Designing a minibinder for the mercuric resistance operon regulatory protein

The target is the bacterial mercuric resistance operon regulatory protein.

Target sequence: MRSSEVATQSGVNVQTLRYYERRGLLEEPPRSGSGYRAYPADAVAVVRFIKRAQEHGFTLDEIEELLHLADGGPDDCVAARELAAAKMAHLAEKIADLQRMQRSLAELVTTCDLPRADRCCPLIQTLHDEGETR

Starting binder sequence: GPRWMRILLRNPGLMSRFMRVLAAVRAGRDDDEDSDDIIDDLFAEAEEEMDEEDIMEMLRFLNRAA

The predicted pose of the binder on its target:
């Protein structure tokens, strides 16, 4: 398969395929007699795996490790579970950070829902010294 | 702008390599043997200045530019 065909079928561009090769995630294909890359038929499946893993938040270094473990037998399943568990823990930390941000915004929205006369925004009240009680 | 763009703006050599690859993509010549060297040159320079996230964002931009 040519690079453009692999790219189209896996939903990436040719430069992304070349970068995956450079990172060692995708084997460099032989060249045809015409001088273009001739990817094996399974290249699409490998690229789709890499793309999905990136969408799940794995770095290319982590994906390289996953691909190596996937080539192993059942003994490598434990190592793959440990890598996934470490990623889950990292995602849990990010979720907690986002939840803290959401709570901070909710406090601001709650303040805005109060009648203007009851608002605890001293700067706005100061700027509106001419303002009316609501 | 995005960090990868700011890195390009500060690095004329890297910007030149990026623009050569972009021109090949727009012309539909990014899959031939002649483009291999310009693409490899871009990656070699980008890896000196950018982390993985910056490189992947740059590559996604090239996809949209095509």
């Amino acid at each position: 398969m040519r690079s453009s065909e692999v790219a189209t079928q896996s939903g990436v561009n040719v430069q992304t395929l070349r970068y995956y090769e450079r990172r060692g995630l995708l084997e460099e294909p032989p060249r045809s007699g015409s001088g273009y890359r001739a990817y094996p038929a399974d290249a699409v499946a490998v690229v789709r795996f890499i793309k999905r893993a990136q969408e799940h938040g794995f770095t290319l270094d982590e994906i390289e490790e996953l691909l190596h473990l996937a080539d192993g037998g059942p003994d490598d399943c434990v190592a793959a579970r440990e890598l996934a568990a470490a990623k889950m823990a990292h995602l849990a930390e990010k979720i907690a950070d986002l939840q803290r941000m959401q709570r901070s915004l909710a406090e601001l929205v709650t303040t805005c829902d109060l009648p203007r006369a009851d608002r605890c925004c001293p700067l706005i009240q100061t700027l509106h010294d001419e303002g009316e009680t609501r | 702008g995005p960090r990868w763009m700011r890195i390009l703006l500060r690095n004329p050599g890297l910007m030149s390599r990026f623009m050569r690859v972009l021109a090949a993509v727009r012309a539909g010549r990014d899959d031939d043997e002649d483009s291999d060297d310009i693409i490899d040159d871009l990656f070699a320079e980008a890896e000196e200045e950018m982390d993985e996230e910056d490189i992947m964002e740059m590559l996604r931009f090239l996809n949209r530019a095509a």

All structures and outcomes described here are predicted by a model, and none has been measured.

1. The first mutant changes binder Asp40, Ala44 and Glu47 to Trp. By the model, it is much less likely to bind than its parent, the starting design. In the parent, these helix 3 positions face target arginines: Asp40 forms a salt bridge with target Arg18, while Glu47 pairs with target Arg22 and hydrogen bonds to target Tyr19. The mutant cannot be placed reliably, so lost charge pairing and added bulk are both possible causes.

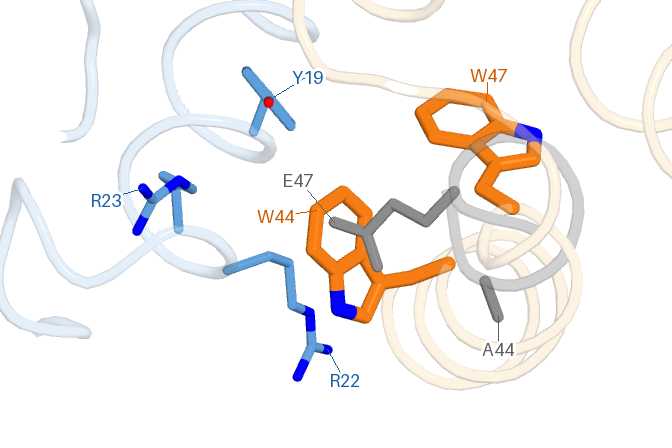
Binder Glu47 to Trp and Ala44 to Trp near target Tyr19, Arg22 and Arg23, with old side chains gray, new ones orange and target residues blue. Dashes in these pictures mark polar contacts in a single prediction; a bond that most other predictions lack is treated as absent in the text.

2. Binder Val25 to Leu, Asp30 to Glu and Ile55 to Thr together make binding less likely in the model. Leu25 still rests against target Gln15, and Thr55 against target Tyr19. The clearest change is in the loop, where Asp30 contacts target Val14 and hydrogen bonds to target Gln15, but the longer Glu only grazes target Ser4 and Val14. Binder Leu62 also loses its contact with that glutamine.

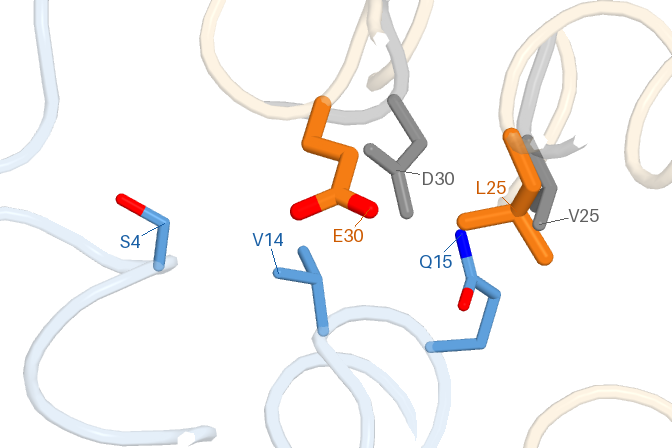
Binder Asp30 to Glu and Val25 to Leu, with target Ser4, Val14 and Gln15.

3. With binder Asp31 to Ala, Asp36 to Glu and Ala44 to Gly, the design is predicted to be less likely to bind. Ala31 cannot keep the aspartate's salt bridge to target Arg2 or its hydrogen bond to target Ser3. Asp36 pairs with target Arg18, Arg31 and Arg37, whereas Glu36 keeps the Arg31 and Arg37 bridges and simply lies against Arg18. Glycine may also loosen helix 3, but these effects cannot be separated.

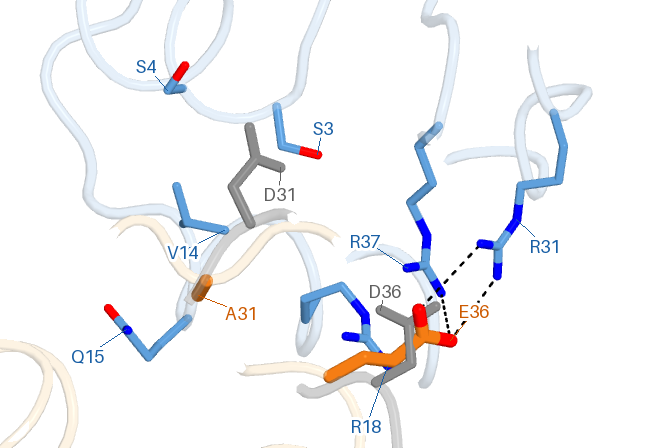
Binder Asp36 to Glu and Asp31 to Ala, with target Ser3, Val14, Arg18, Arg31 and Arg37.

4. This mutant carries binder Ala44 to Arg, Glu47 to Met and Leu62 to Gln, and the model rates it less likely to bind. Met cannot replace the salt bridge from Glu47 to target Arg22, and Arg44 would add positive charge near that same arginine. Gln62 puts a polar group where leucine touches target Gln15. No dependable complex emerges, so a poorer charge match remains an inference.

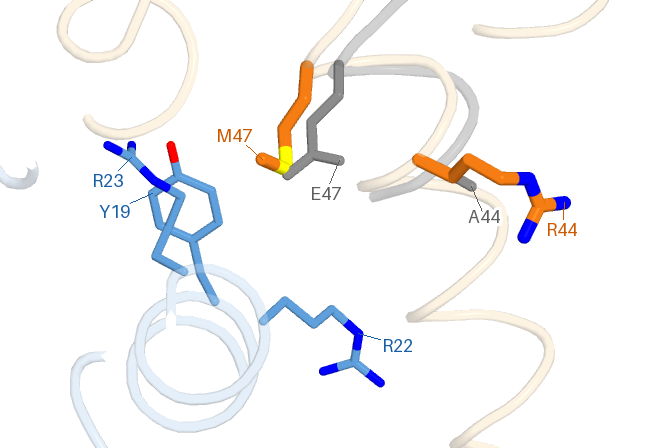
Binder Glu47 to Met and Ala44 to Arg, with target Tyr19, Arg22 and Arg23.

5. Changing binder Phe43 to Val and Glu47 to Lys leaves the design far less likely to bind, by the model. Phe43 lies among target Gln15, Arg18, Tyr19 and Arg22, at the center of the interface. Valine has less reach and suits a helix poorly, while Lys47 reverses the charge facing target Arg22. Either could explain why the model finds no convincing fit.

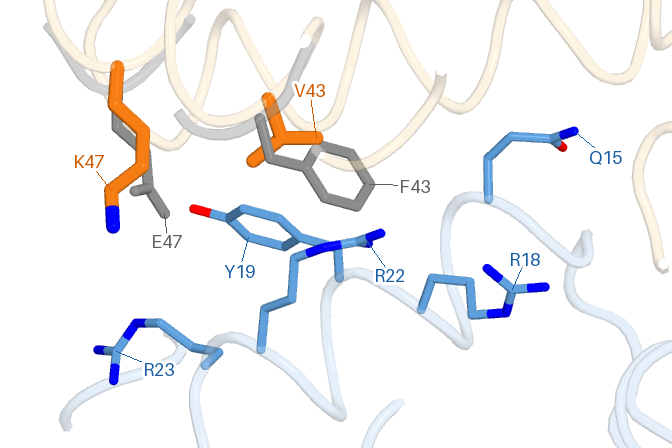
Binder Phe43 to Val and Glu47 to Lys, with target Gln15, Arg18, Tyr19 and Arg22.

6. Binder Phe43 to Lys is paired with Ala44 to Ser, and predicted binding becomes much less likely. Ala44 only brushes target Arg22, so suspicion falls mainly on position 43. There a hydrophobic ring gives way to a positive side chain between target Arg18 and Arg22. Repulsion is plausible, although the mutant's own contacts are uncertain.

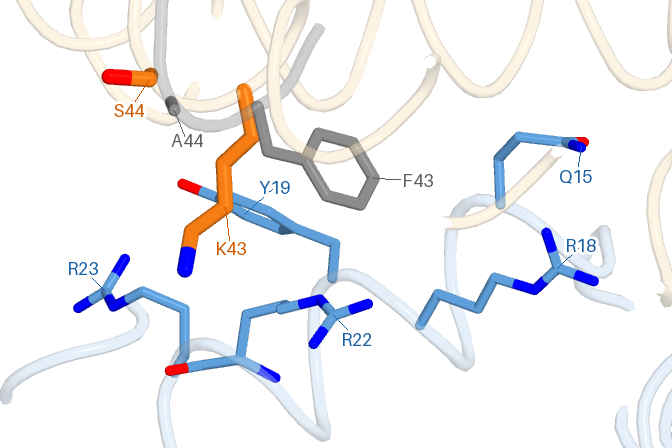
Binder Phe43 to Lys and Ala44 to Ser, with target Gln15, Arg18, Tyr19 and Arg22.

7. Binder Asp36 to Glu, Ile39 to Thr and Asn63 to Lys give a mutant that the model finds more likely to bind. Glu36 makes the same contacts as in mutant 3, and Thr39 lies against target Arg18 as isoleucine does. On helix 4, Asn63 touches only target Asn13, while Lys63 also reaches target Val12 and hydrogen bonds to the backbone of target Gly11. That reach may help offset the loss of binder Asp31's hydrogen bond to target Ser3 and binder Leu62's contact with target Gln15, though no replacement is tested alone. All three pass into the new parent.

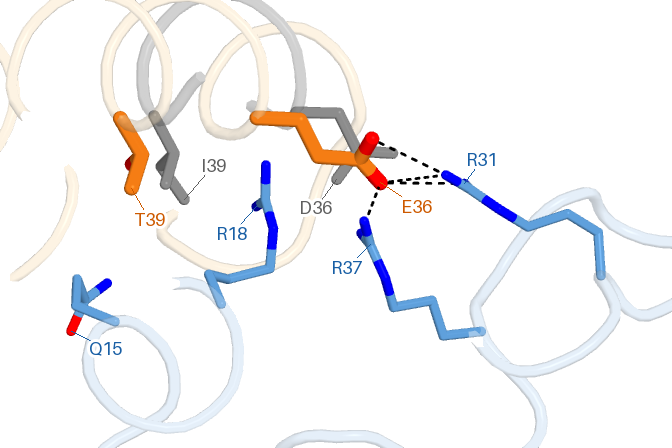
Binder Asp36 to Glu and Ile39 to Thr, with target Gln15, Arg18, Arg31 and Arg37.

8. Next come binder Glu36 to Arg, Glu52 to Lys and Ile55 to Val. The model judges this mutant far less likely to bind and cannot settle on its position. In the parent, Glu36 pairs with target Arg31 and Arg37, and Glu52 pairs with target Arg23 while hydrogen bonding to the backbone of target Leu60. Both reversals probably turn attraction into repulsion, and they obscure any effect of the smaller Val55 beside target Tyr19.

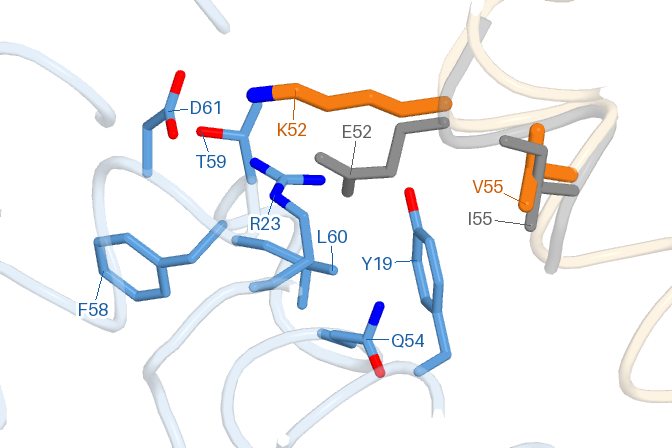
Binder Glu52 to Lys and Ile55 to Val, overlaid on the parent's pose, with target Tyr19, Arg23, Thr59 and Leu60.

9. Binder Asp30 to Ser, Asp31 to Glu and Phe43 to Leu make the design more likely to bind, by the model. Ser30 touches target Val14 in place of the aspartate's hydrogen bond to target Gln15. Asp31 hardly reaches the target in this parent, but the longer Glu31 forms a salt bridge with target Arg2 and hydrogen bonds to the backbone of target Ser3 and Ser4 and to the Ser4 side chain. Leu43 loses target Gln15, which binder Thr39 now contacts, but retains target Arg18, Tyr19 and Arg22, so a ring seems dispensable. The new loop bonds are a plausible source of the gain, and all three replacements are carried forward.

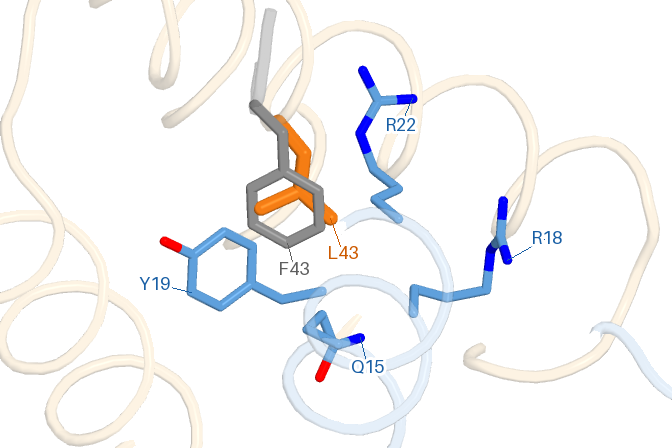
Binder Phe43 to Leu, with target Gln15, Arg18, Tyr19 and Arg22.

10. On binder helix 4, Glu52 to Asp, Leu59 to Val and Lys63 to Leu make predicted binding far less likely. Asp52 keeps the salt bridge to target Arg23 and gains a hydrogen bond to target Tyr19, but loses the bond to the target Leu60 backbone and sits near the like charge of target Asp61. Val59 contacts target Thr16 instead of Tyr19, and Leu63 no longer reaches target Val12. Binder Glu31 also loses its bridge to target Arg2. Shorter side chains appear to fit this surface less well, even when their charge is unchanged.

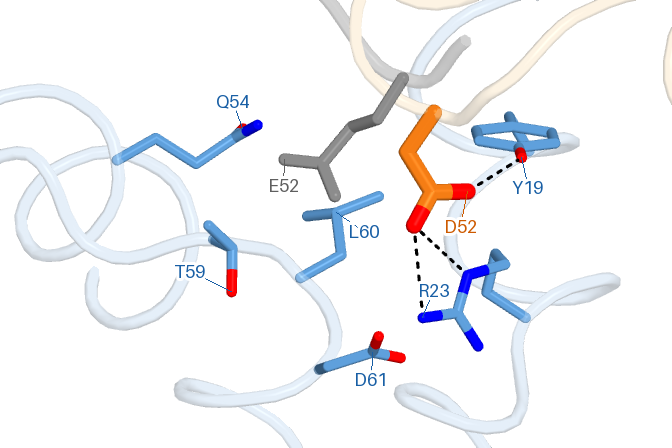
Binder Glu52 to Asp, with target Tyr19, Arg23, Leu60 and Asp61.

11. A mutant with binder Glu31 to Leu and Asp40 to Thr is much less likely to bind, according to the model. A leucine side chain cannot reproduce the polar bonds from Glu31 to target Arg2, Ser3 and Ser4, and threonine has no charge to pair with target Arg18. The new arrangement is unresolved, but removing these acids is a reasonable explanation.

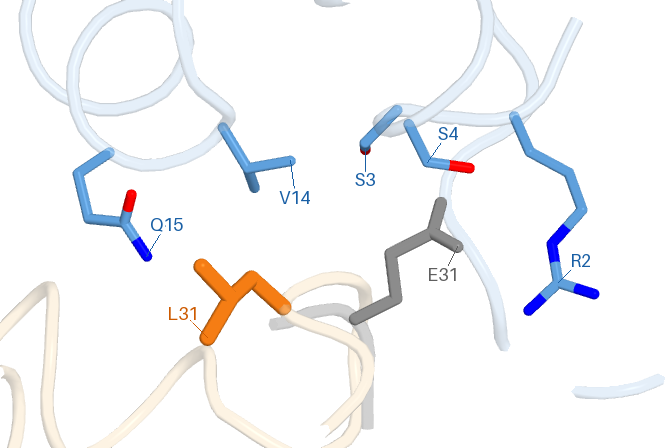
Binder Glu31 to Leu, overlaid on the parent's pose, with target Arg2, Ser3 and Ser4.

12. Here the binder takes Ile55 to Val, Leu62 to Asp and Lys63 to Thr, and the model considers binding far less likely. In the parent, Ile55 meets target Tyr19, Lys63 lies along target Val12 and Asn13, and Leu62 just skims that asparagine. The replacements could reduce this packing and weaken helix 4, since each is a poorer helix former. Without a trustworthy structure, the contacts do not identify the cause.

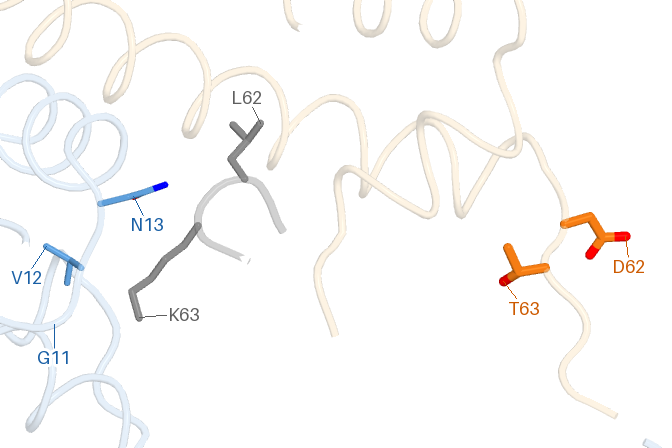
Binder Lys63 to Thr and Leu62 to Asp, overlaid on the parent's pose, with target Gly11, Val12 and Asn13.

13. Binder Ala44 to His, Leu59 to Tyr and Leu62 to Asn yield a design predicted to be much less likely to bind. Ala44 and Leu62 are peripheral, whereas Leu59 fits against target Gln15 and Tyr19 and hydrogen bonds through its backbone to target Asn13. Tyrosine may be too large for that space, though the model offers no firm placement to show it.

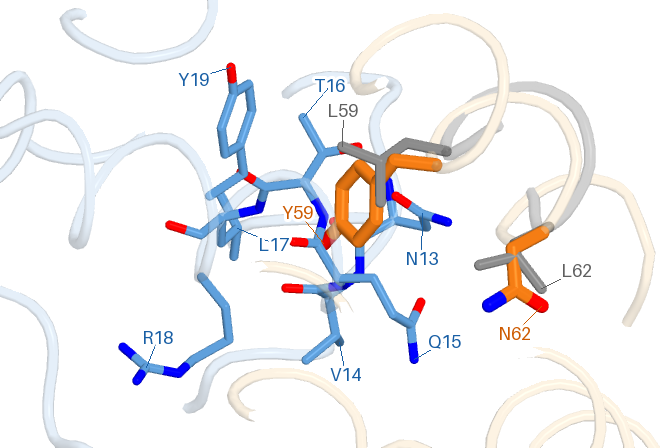
Binder Leu59 to Tyr and Leu62 to Asn, overlaid on the parent's pose, with target Asn13, Gln15, Thr16 and Tyr19.

14. After binder Glu31 to Met, Leu43 to Ala and Glu47 to Gln, binding is far less likely in the model. Met31 lacks the carboxylate that engages target Arg2, Ser3 and Ser4, and Gln47 cannot form a salt bridge with target Arg22. Ala43 is probably too small to span target Arg18, Tyr19 and Arg22. The complex is poorly defined, and any of these losses could contribute.

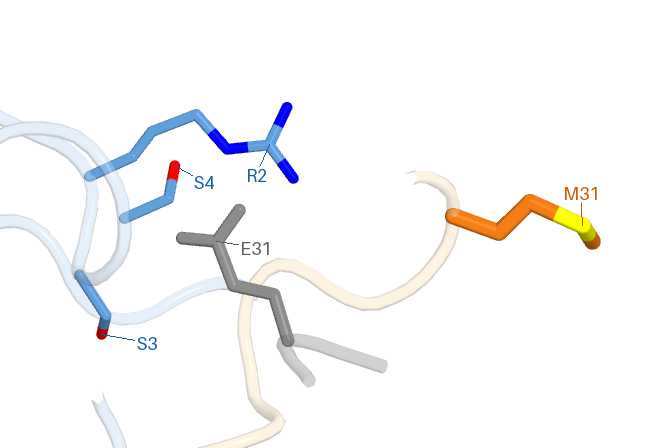
Binder Glu31 to Met, overlaid on the parent's pose, with target Arg2, Ser3 and Ser4.

15. Combining binder Val25 to Ala, Thr39 to Glu and Leu59 to Asn makes the mutant much less likely to bind, by the model. Val25 has only a faint contact with target Gln15, while Thr39 sits against target Gln15 and Arg18. An acid near that arginine might look attractive, yet no clear binding mode appears. Glu39 may crowd the site, or polar Asn59 may fail to replace the leucine against target Tyr19.

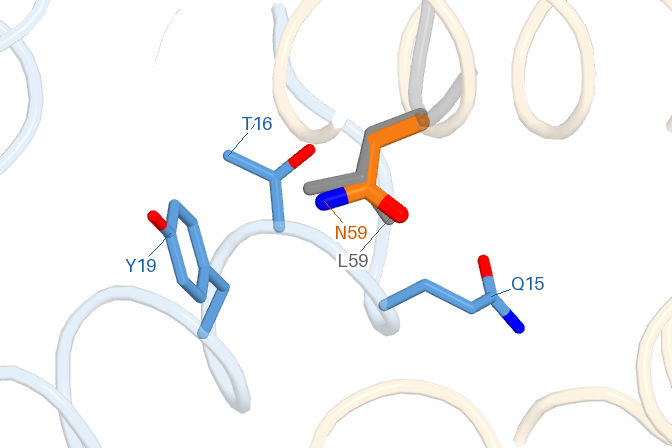
Binder Leu59 to Asn, overlaid on the parent's pose, with target Gln15, Thr16 and Tyr19.

16. For binder Glu52 to Arg, Leu59 to Ala and Lys63 to Ala, the prediction is that binding is far less likely. Arg52 would confront target Arg23 with a like charge. The alanines remove most of the side chains that meet target Val12, Asn13, Gln15 and Tyr19. Helix 4 presumably loses its hold at both places, although the mutant's placement is too uncertain to confirm this.

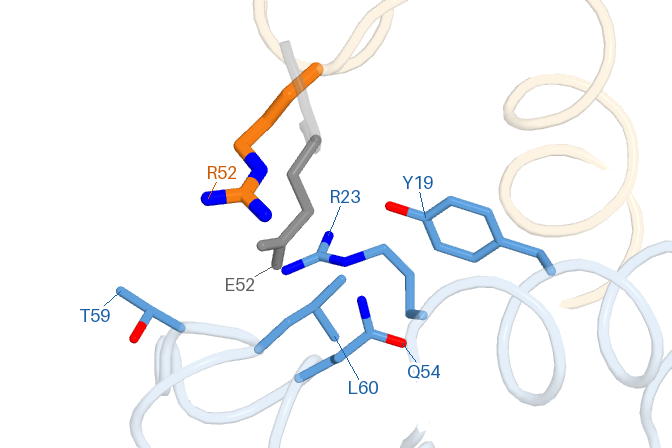
Binder Glu52 to Arg, with target Tyr19, Arg23, Thr59 and Leu60.

17. Binder Leu9 to Gln in helix 1 and Met19 to Gln in helix 2 make the design more likely to bind, by the model. Neither position contacts the target consistently, before or after, and binder Glu31 stops packing against target Arg2. The contacts therefore do not explain the gain, which might arise within the binder's own fold. Both replacements are kept.

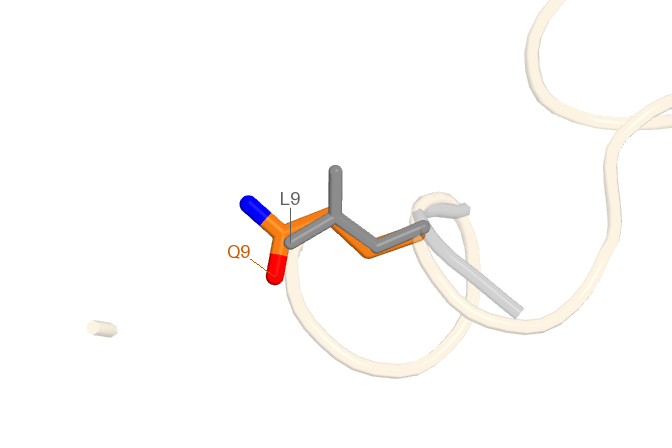
Binder Leu9 to Gln, with no target residue near enough to be drawn.

The best design is mutant 17, which also inherits the replacements of mutants 7 and 9. By the model, it is far more likely to bind than the starting design, and its interface is predicted with confidence.

Final binder sequence: GPRWMRILQRNPGLMSRFQRVLAAVRAGRSEDEDSEDITDDLLAEAEEEMDEEDIMEMLRFLKRAA

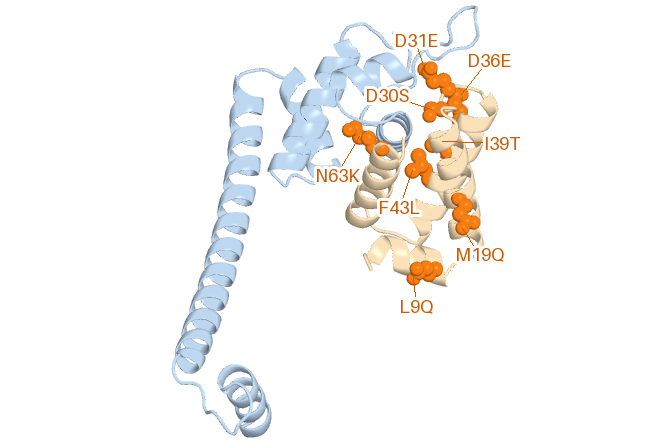
The whole final complex, with the target pale blue, the binder pale orange and side chains that differ from the start as orange spheres.

The predictions favor a binder that meets this target's arginines with acids: Glu36 for target Arg31 and Arg37, Asp40 for target Arg18, Glu47 for target Arg22, and Glu52 for target Arg23. At binder positions 31 and 52, the length of glutamate seems useful for reaching the target backbone, at Ser3 and Ser4 and at Leu60 respectively. Hydrophobic binder residues Leu43, Ile55, Met56 and Leu59 surround target Tyr19. The binder's small Ser30 and Thr39 fit against target Val14 and Gln15, and its long Lys63 covers target Val12 and Asn13.

The predictions disfavor neutralizing or reversing those acids, putting a small or positive side chain at binder position 43, and exchanging binder Leu59 for something smaller, more polar or bulkier. Every mutant combines replacements, so these preferences are better supported as a pattern than at any single position.